User: The target is the MepB protein from Lishizhenia, possibly just one domain of it: MISSFKLIFNNLNNYVEETESKEYWSSRFEVNQTHFLGRKSKKTPTKKGEFVTLWKRVQGKTHPFEQKDKLDFVVILNQEESGYFLFSKSVLTEKGIIQSSGTKGKCGFRLYFPHEKELNKQASKTQLWQKDYYHSLP

The starting design is an 83-residue minibinder: MSFEEVGEEIVKLIRELLKQGKTAKEINAAIREKLKEFEKEDPSVRYKFDLVKYDDNIYAIVLYLDKNGINVQRHFIAKADSQ

Here is the predicted structure of the unmutated complex.
Amino acid sequence: MISSFKLIFNNLNNYVEETESKEYWSSRFEVNQTHFLGRKSKKTPTKKGEFVTLWKRVQGKTHPFEQKDKLDFVVILNQEESGYFLFSKSVLTEKGIIQSSGTKGKCGFRLYFPHEKELNKQASKTQLWQKDYYHSLP
Amino acid sequence: MSFEEVGEEIVKLIRELLKQGKTAKEINAAIREKLKEFEKEDPSVRYKFDLVKYDDNIYAIVLYLDKNGINVQRHFIAKADSQ
Repeated sequence: MISSFKLIFNNLNNYVEETESKEYWSSRFEVNQTHFLGRKSKKTPTKKGEFVTLWKRVQGKTHPFEQKDKLDFVVILNQEESGYFLFSKSVLTEKGIIQSSGTKGKCGFRLYFPHEKELNKQASKTQLWQKDYYHSLP
Repeated sequence: MSFEEVGEEIVKLIRELLKQGKTAKEINAAIREKLKEFEKEDPSVRYKFDLVKYDDNIYAIVLYLDKNGINVQRHFIAKADSQ
């Protein structure tokens, strides 16, 4: 898991694997004083795209990340490790994934890659905004 | 233009827009457009940007994505105690 993120980030430091959500490579690290959450999305049966969890534990319960939390970006490798999404906290808040005063947030969400075809209307809208944040690995 | 020069241009533009009373949303939009101009000049590079608040300070974070990976700059912009 850390070796895959080291292929993406120069000077990655303070890497921590979380004890929970290990199947999604839940981790955190820093690059030049900037705080990143690391994840790896997974294919799920019967659905296009991939799924990823993005939550913290508050008083024993899963909870969306919040605008106030000490994170700046989330990087999500796809299951094949052929590319990744890189989202800022601001974008994830705007899209209702990170909780703020105007949004409830989510504990997980779906990713649709630019090469996915024949998506339904809702998934196509999601793919459209997500494509600007996708980057191929060599 | 170097990553350092890009960072200097971005900081200058953010401070100018703050002096004009622009909102964070307007600043983000203007900076994203400026970064697209830099990407046109060098298509092998991509940029990502966000404004963040730590304690009472506002910082700009710029990510520079090229064939060697992601490099990160963090720039102090202003104190965050305005309304």

How does it sit on the target?

Expert: All structures and outcomes here come from computation, with nothing measured experimentally. The binder presents three strands. On the first, Lys48 hydrogen-bonds to the backbone of target Asp132, Asp50 to target Ser90, and Tyr54 to target Asp72. On the second, Ile61 and Leu63 meet a largely hydrophobic patch including target Phe36, Phe73 and Leu86, while Leu65 rests against target His135. The third, from Ile70 to Arg74, hydrogen-bonds to target Ile8, Asn10, Asn32 and Gln33. Each round is compared with the parent sequence, the best design so far.

User: True or false: Tyr54Ser + Gly69Phe strengthens predicted binding.

Expert: False; predicted binding is essentially unchanged, so the parent sequence stays. Ser54 gives up the tyrosine's contacts with target Lys70 and Asp72, while Phe69, in a loop, settles against target Phe9 and Asn10. Binder Ile70 and Asn71 also lose their hydrogen bonds to that Asn10. Gains and losses may cancel, but the replacements cannot be judged separately.

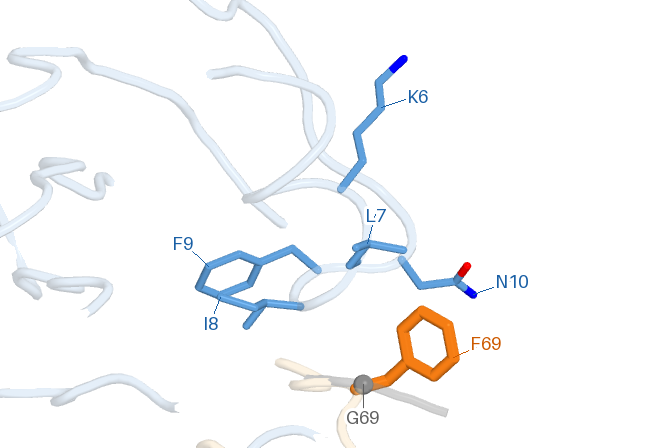
Gly69Phe beside target Ile8, Phe9 and Asn10, with the old residue in gray, the new one in orange and the target's residues in blue. Only one of the repeated predictions is pictured each time, with dashes for its possible hydrogen bonds; the text counts only contacts that most of the models share.

User: If we introduced Arg32Lys, should we expect the binder to improve?

Expert: No, expect a decline. Arg32, on the binder's second helix, only grazes target Val91, yet with lysine the complex cannot be modelled reliably. The charge is preserved, so arginine's reach or its broader hydrogen-bonding group may matter, though this faint contact does not explain the result.

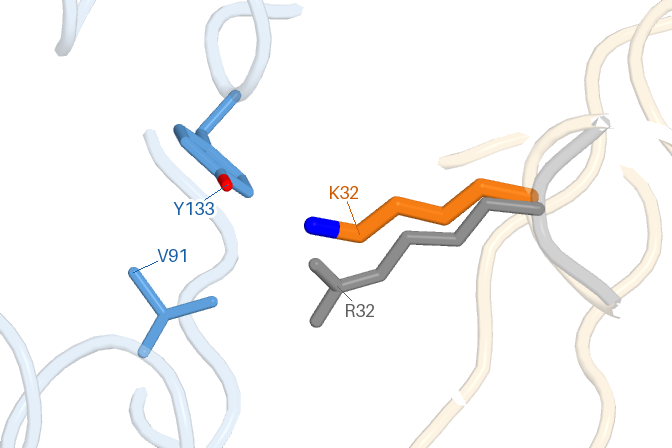
Arg32Lys laid onto the parent's pose, near target Val91 and Tyr133.

User: Is the Arg74Pro variant predicted to be a stronger binder?

Expert: No, it is predicted to be much weaker. Binder Arg74 lies against target Gln33 and hydrogen-bonds to its backbone, whereas the proline variant finds no dependable placement. Proline cannot supply that side-chain bond, and it probably also distorts the third strand.

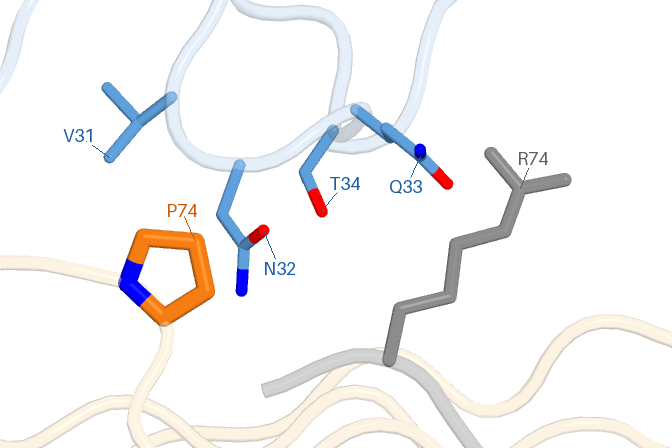
Arg74Pro laid onto the parent's pose, beside target Val31, Asn32, Gln33 and Thr34.

User: True or false: Arg74Ala strengthens predicted binding.

Expert: False; predicted binding gets weaker, though less so than with proline. Again the binding arrangement is uncertain. Alanine fits a strand more easily but is too short to replace arginine against target Gln33, which suggests that the long polar side chain itself contributes.

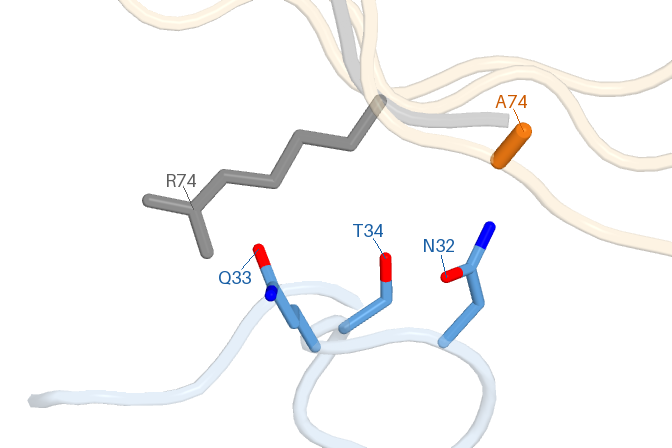
Arg74Ala laid onto the parent's pose, beside target Asn32, Gln33 and Thr34.

User: With Leu51Met, should we expect an improvement?

Expert: No, expect no meaningful change. On the binder's first strand, leucine and methionine both just brush target Ser90. Exchanging similar hydrophobic side chains at the margin seems to alter little, and Leu51 stays.

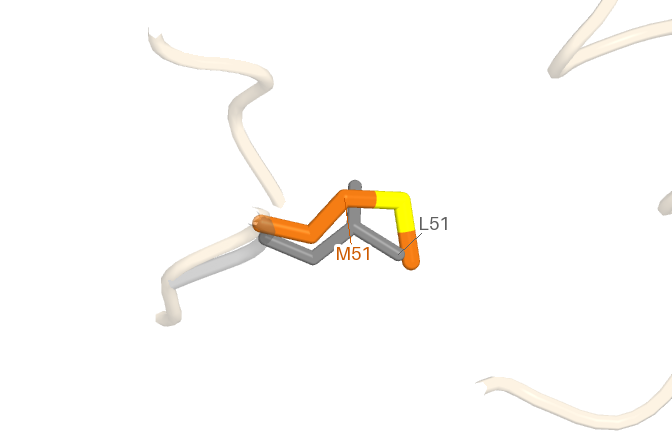
Leu51Met, with no target residue close enough to be drawn.

User: Is the Leu63Asn variant a stronger binder in the predictions?

Expert: No, it comes out far weaker. Binder Leu63 nestles among target Phe36, Phe73 and Leu86, and with asparagine no trustworthy complex emerges. The two are similar in size, so polarity is the likely problem: an amide buried there would give up water without finding hydrogen-bond partners.

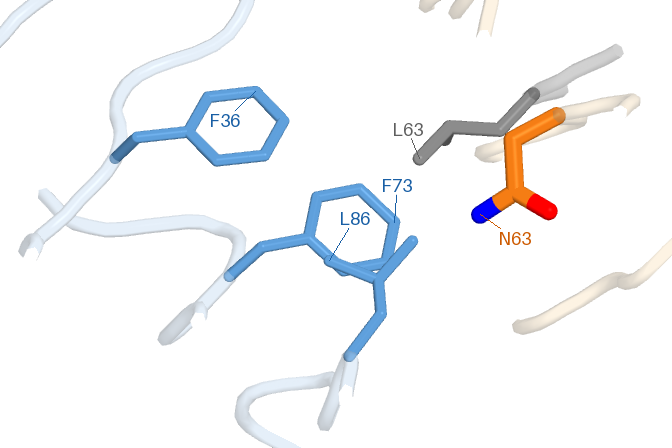
Leu63Asn among target Phe36, Phe73 and Leu86.

User: True or false: Gln73Asn strengthens predicted binding.

Expert: False; predicted binding is about the same, and the replacement is not kept. Binder Gln73 has only a glancing contact with target Asn32. Asn73 hydrogen-bonds to the backbone of target Ser136 and touches target Pro138, but the binder sits in a different pose, so these are not additions to the original interface.

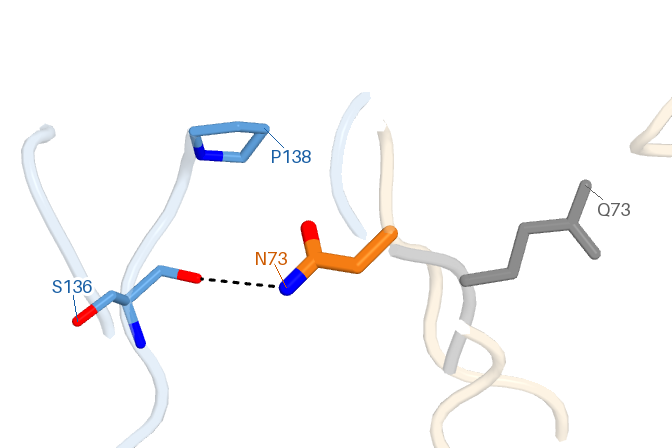
Gln73Asn near target Ser136 and Pro138, with the old binder laid onto the new pose.

User: If we introduced Gln73Tyr, should we expect the binder to improve?

Expert: No, expect a steep decline, with no reliable pose. Glutamine's faint contact with target Asn32 does not account for this. Since the smaller asparagine is tolerated, a bulky ring may crowd the place where the binder's third strand meets the target.

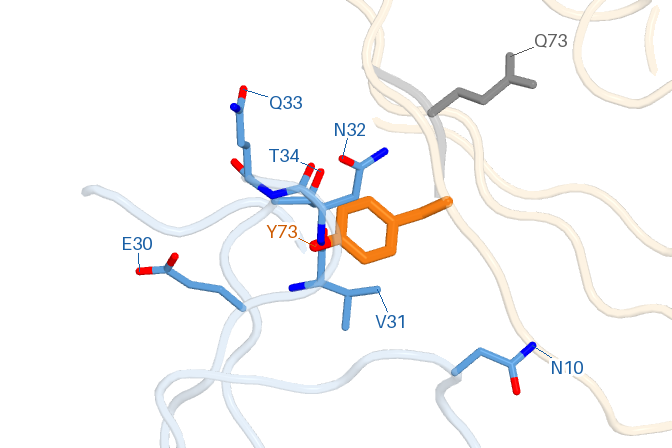
Gln73Tyr laid onto the parent's pose, near target Asn10 and Glu30 through Thr34.

User: Is the Tyr54Asp + Leu63Phe variant predicted to bind more strongly?

Expert: No, it is predicted to be weaker, and its placement is uncertain. Asp54 puts a negative charge where tyrosine bonds to target Asp72, inviting repulsion. Phe63 stays hydrophobic but may be too large for leucine's place among target Phe36, Phe73 and Leu86. Either or both could be responsible.

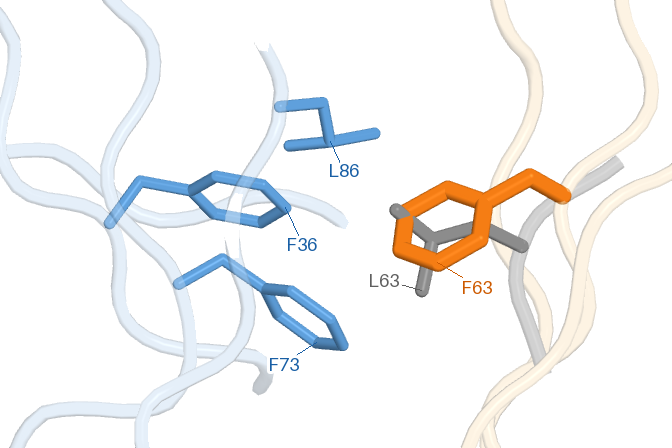
Leu63Phe among target Phe36, Phe73 and Leu86.

User: True or false: Asn71Met strengthens predicted binding.

Expert: False; predicted binding weakens, and the model no longer places the binder with confidence. Methionine cannot reproduce the hydrogen bond from binder Asn71 to target Asn10. That bond also disappears in the first round without a net penalty, so its loss may be only part of the reason.

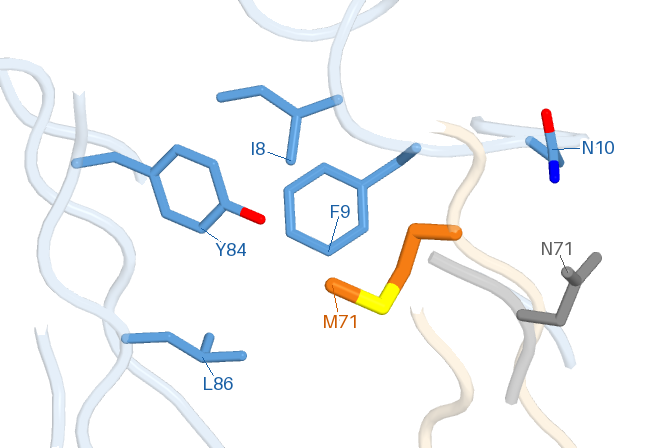
Asn71Met laid onto the parent's pose, near target Ile8, Phe9 and Asn10.

User: If we introduced Lys48His + His75Phe, should we expect the binder to improve?

Expert: Yes, a large improvement is expected, and this becomes the parent sequence. Lys48 bonds to the backbone of target Asp132; His48 instead fits against target Leu86, Tyr133 and His135 and hydrogen-bonds to that histidine. A compact ring with polar atoms plausibly suits this mixed surface.

The binder's second helix also engages: Arg32 gains a hydrogen bond to target Ser90 and a salt bridge with target Glu94, and Lys36 pairs with target Asp132. Binder Tyr54 loses its packing against target Lys70 and Asp72. Position 75 has no consistent target contact with either side chain, but Phe75 could act through the binder's fold, so the credit belongs to the pair.

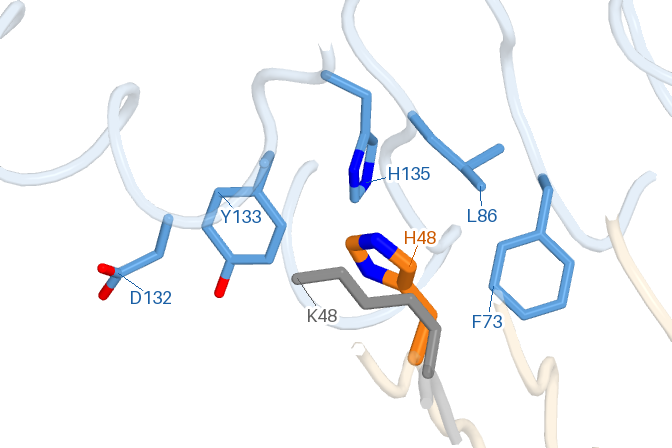
Lys48His near target Leu86, Asp132, Tyr133 and His135.

User: Is the Asp50Ala + Arg74Glu variant a stronger binder in the predictions?

Expert: No, it comes out much weaker. Binder Asp50 lies against target Ser88 and hydrogen-bonds to both the side chain and backbone of target Ser90, whereas Ala50 offers only a nonpolar contact with target Phe73. Glu74 loses arginine's bond to target Gln33 and merely skims that residue and Thr34. Two polar attachments go at once, so their shares of the decline are unknown.

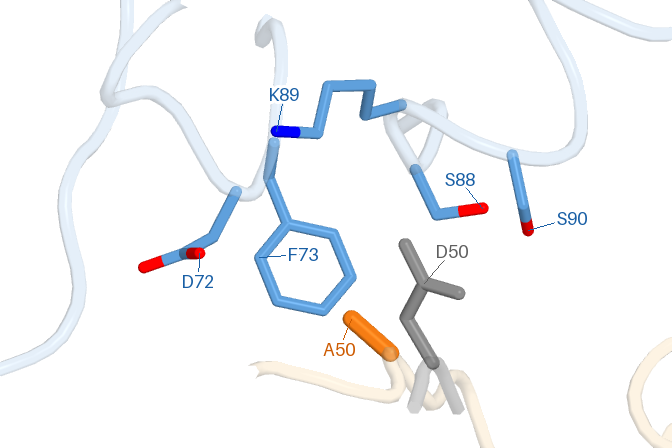
Asp50Ala near target Phe73, Ser88, Lys89 and Ser90.

User: True or false: Leu65Val strengthens predicted binding.

Expert: True, predicted binding improves, and Val65 joins His48 and Phe75 in the parent sequence. Leucine touches target Leu86 and His135, and valine keeps only the latter, while binder Arg46 gains a hydrogen bond to the backbone of target Tyr134. Valine favors strands, and its smaller size may let the neighboring residues settle closer.

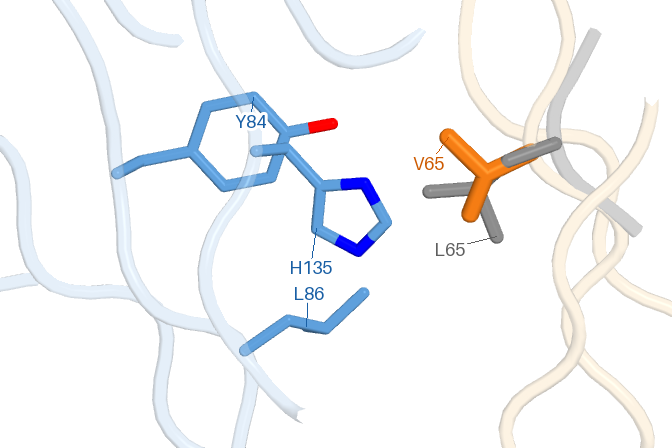
Leu65Val near target Tyr84, Leu86 and His135.

User: With Asp81Ser, should we expect an improvement?

Expert: No, expect no meaningful change, so Asp81 stays. Neither side chain in this binder loop makes lasting contact with the target. Binder Ile70 picks up a contact with target Leu86, with no evident benefit.

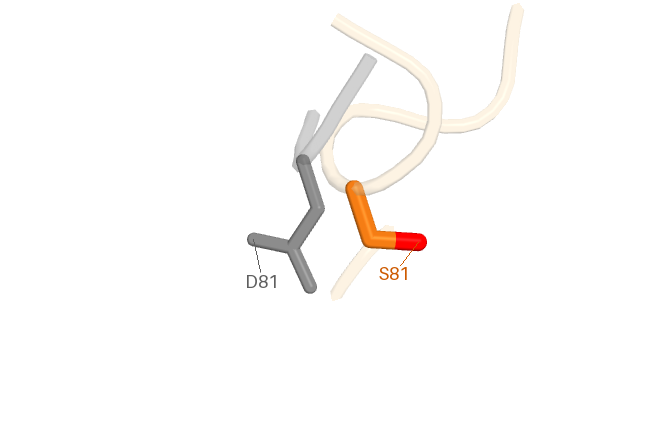
Asp81Ser, with no target residue close enough to be drawn.

User: Is the Phe49Lys variant predicted to be a stronger binder?

Expert: No, it is predicted to be weaker. Both side chains only graze target Phe73 and Ser88, but binder Arg32 and Lys36 lose their bonds to target Ser90, Glu94 and Asp132, despite binder Ile70 gaining contact with target Leu86. The phenylalanine may help hold the binder's second helix in position, a job poorly suited to a charged lysine.

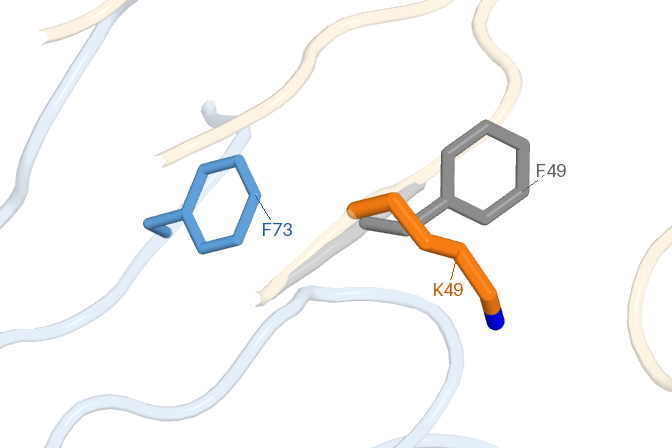
Phe49Lys near target Phe73.

User: True or false: Leu63Arg strengthens predicted binding.

Expert: False; predicted binding gets far weaker, and no convincing complex forms in the model. Arginine would push a long, charged side chain into leucine's place among target Phe36, Phe73 and Leu86. As with asparagine, burying a polar group there is probably costly.

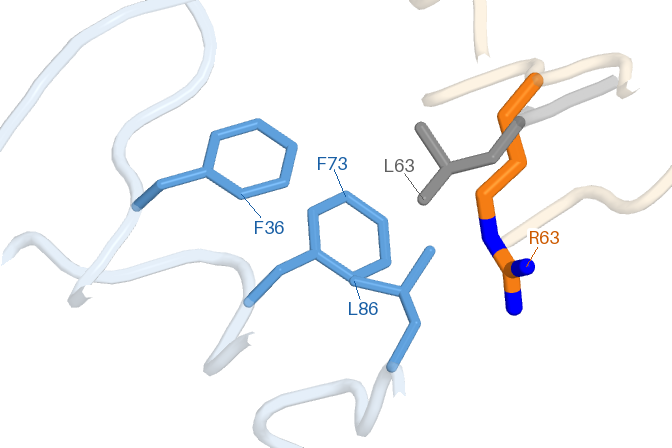
Leu63Arg among target Phe36, Phe73 and Leu86.

User: Which design is best overall?

Expert: The one carrying Lys48His + Leu65Val + His75Phe, which has a confidently modelled interface and is predicted to bind far better than the start: MSFEEVGEEIVKLIRELLKQGKTAKEINAAIREKLKEFEKEDPSVRYHFDLVKYDDNIYAIVLYVDKNGINVQRFFIAKADSQ

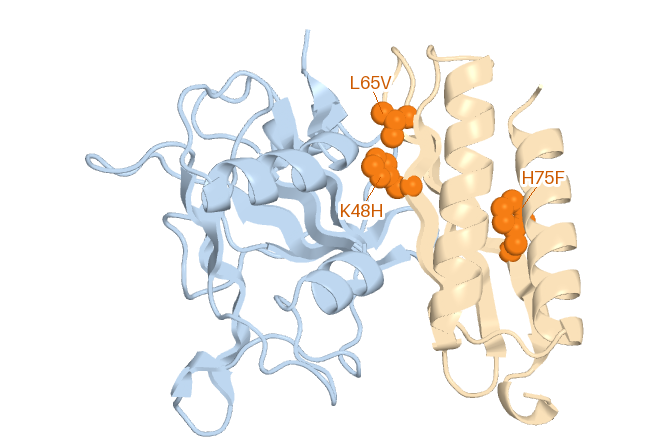
The whole final complex, with the target in pale blue, the binder in pale orange and the side chains that differ from the start as orange spheres.

User: What does this target want from a binder?

Expert: The predictions favor a hydrophobic center, with binder Leu63 against target Phe36, Phe73 and Leu86. Binder Ile61 and Val72 extend that surface, and Ile70 covers target Ile8, Phe9 and Tyr84, though these three are never varied. Near target His135, the predictions favor the compact Val65, along with His48 as introduced together with Phe75.

Around this center, the modelled interface uses matched polar groups: binder Asp50 at target Ser90, Arg46 along target Asp132, Tyr134 and His135, and the positive Arg32 and Lys36 opposite target Glu94 and Asp132. The predictions also favor keeping binder Phe49, Asn71 and Arg74, even though none is a main contact in the final model.

On the binder, they argue against polar or charged side chains at 63, lysine at 32 or 49, methionine at 71, a bulky ring at 73, and alanine or especially proline at 74. Positions 51 and 81 appear tolerant of the modest replacements tried.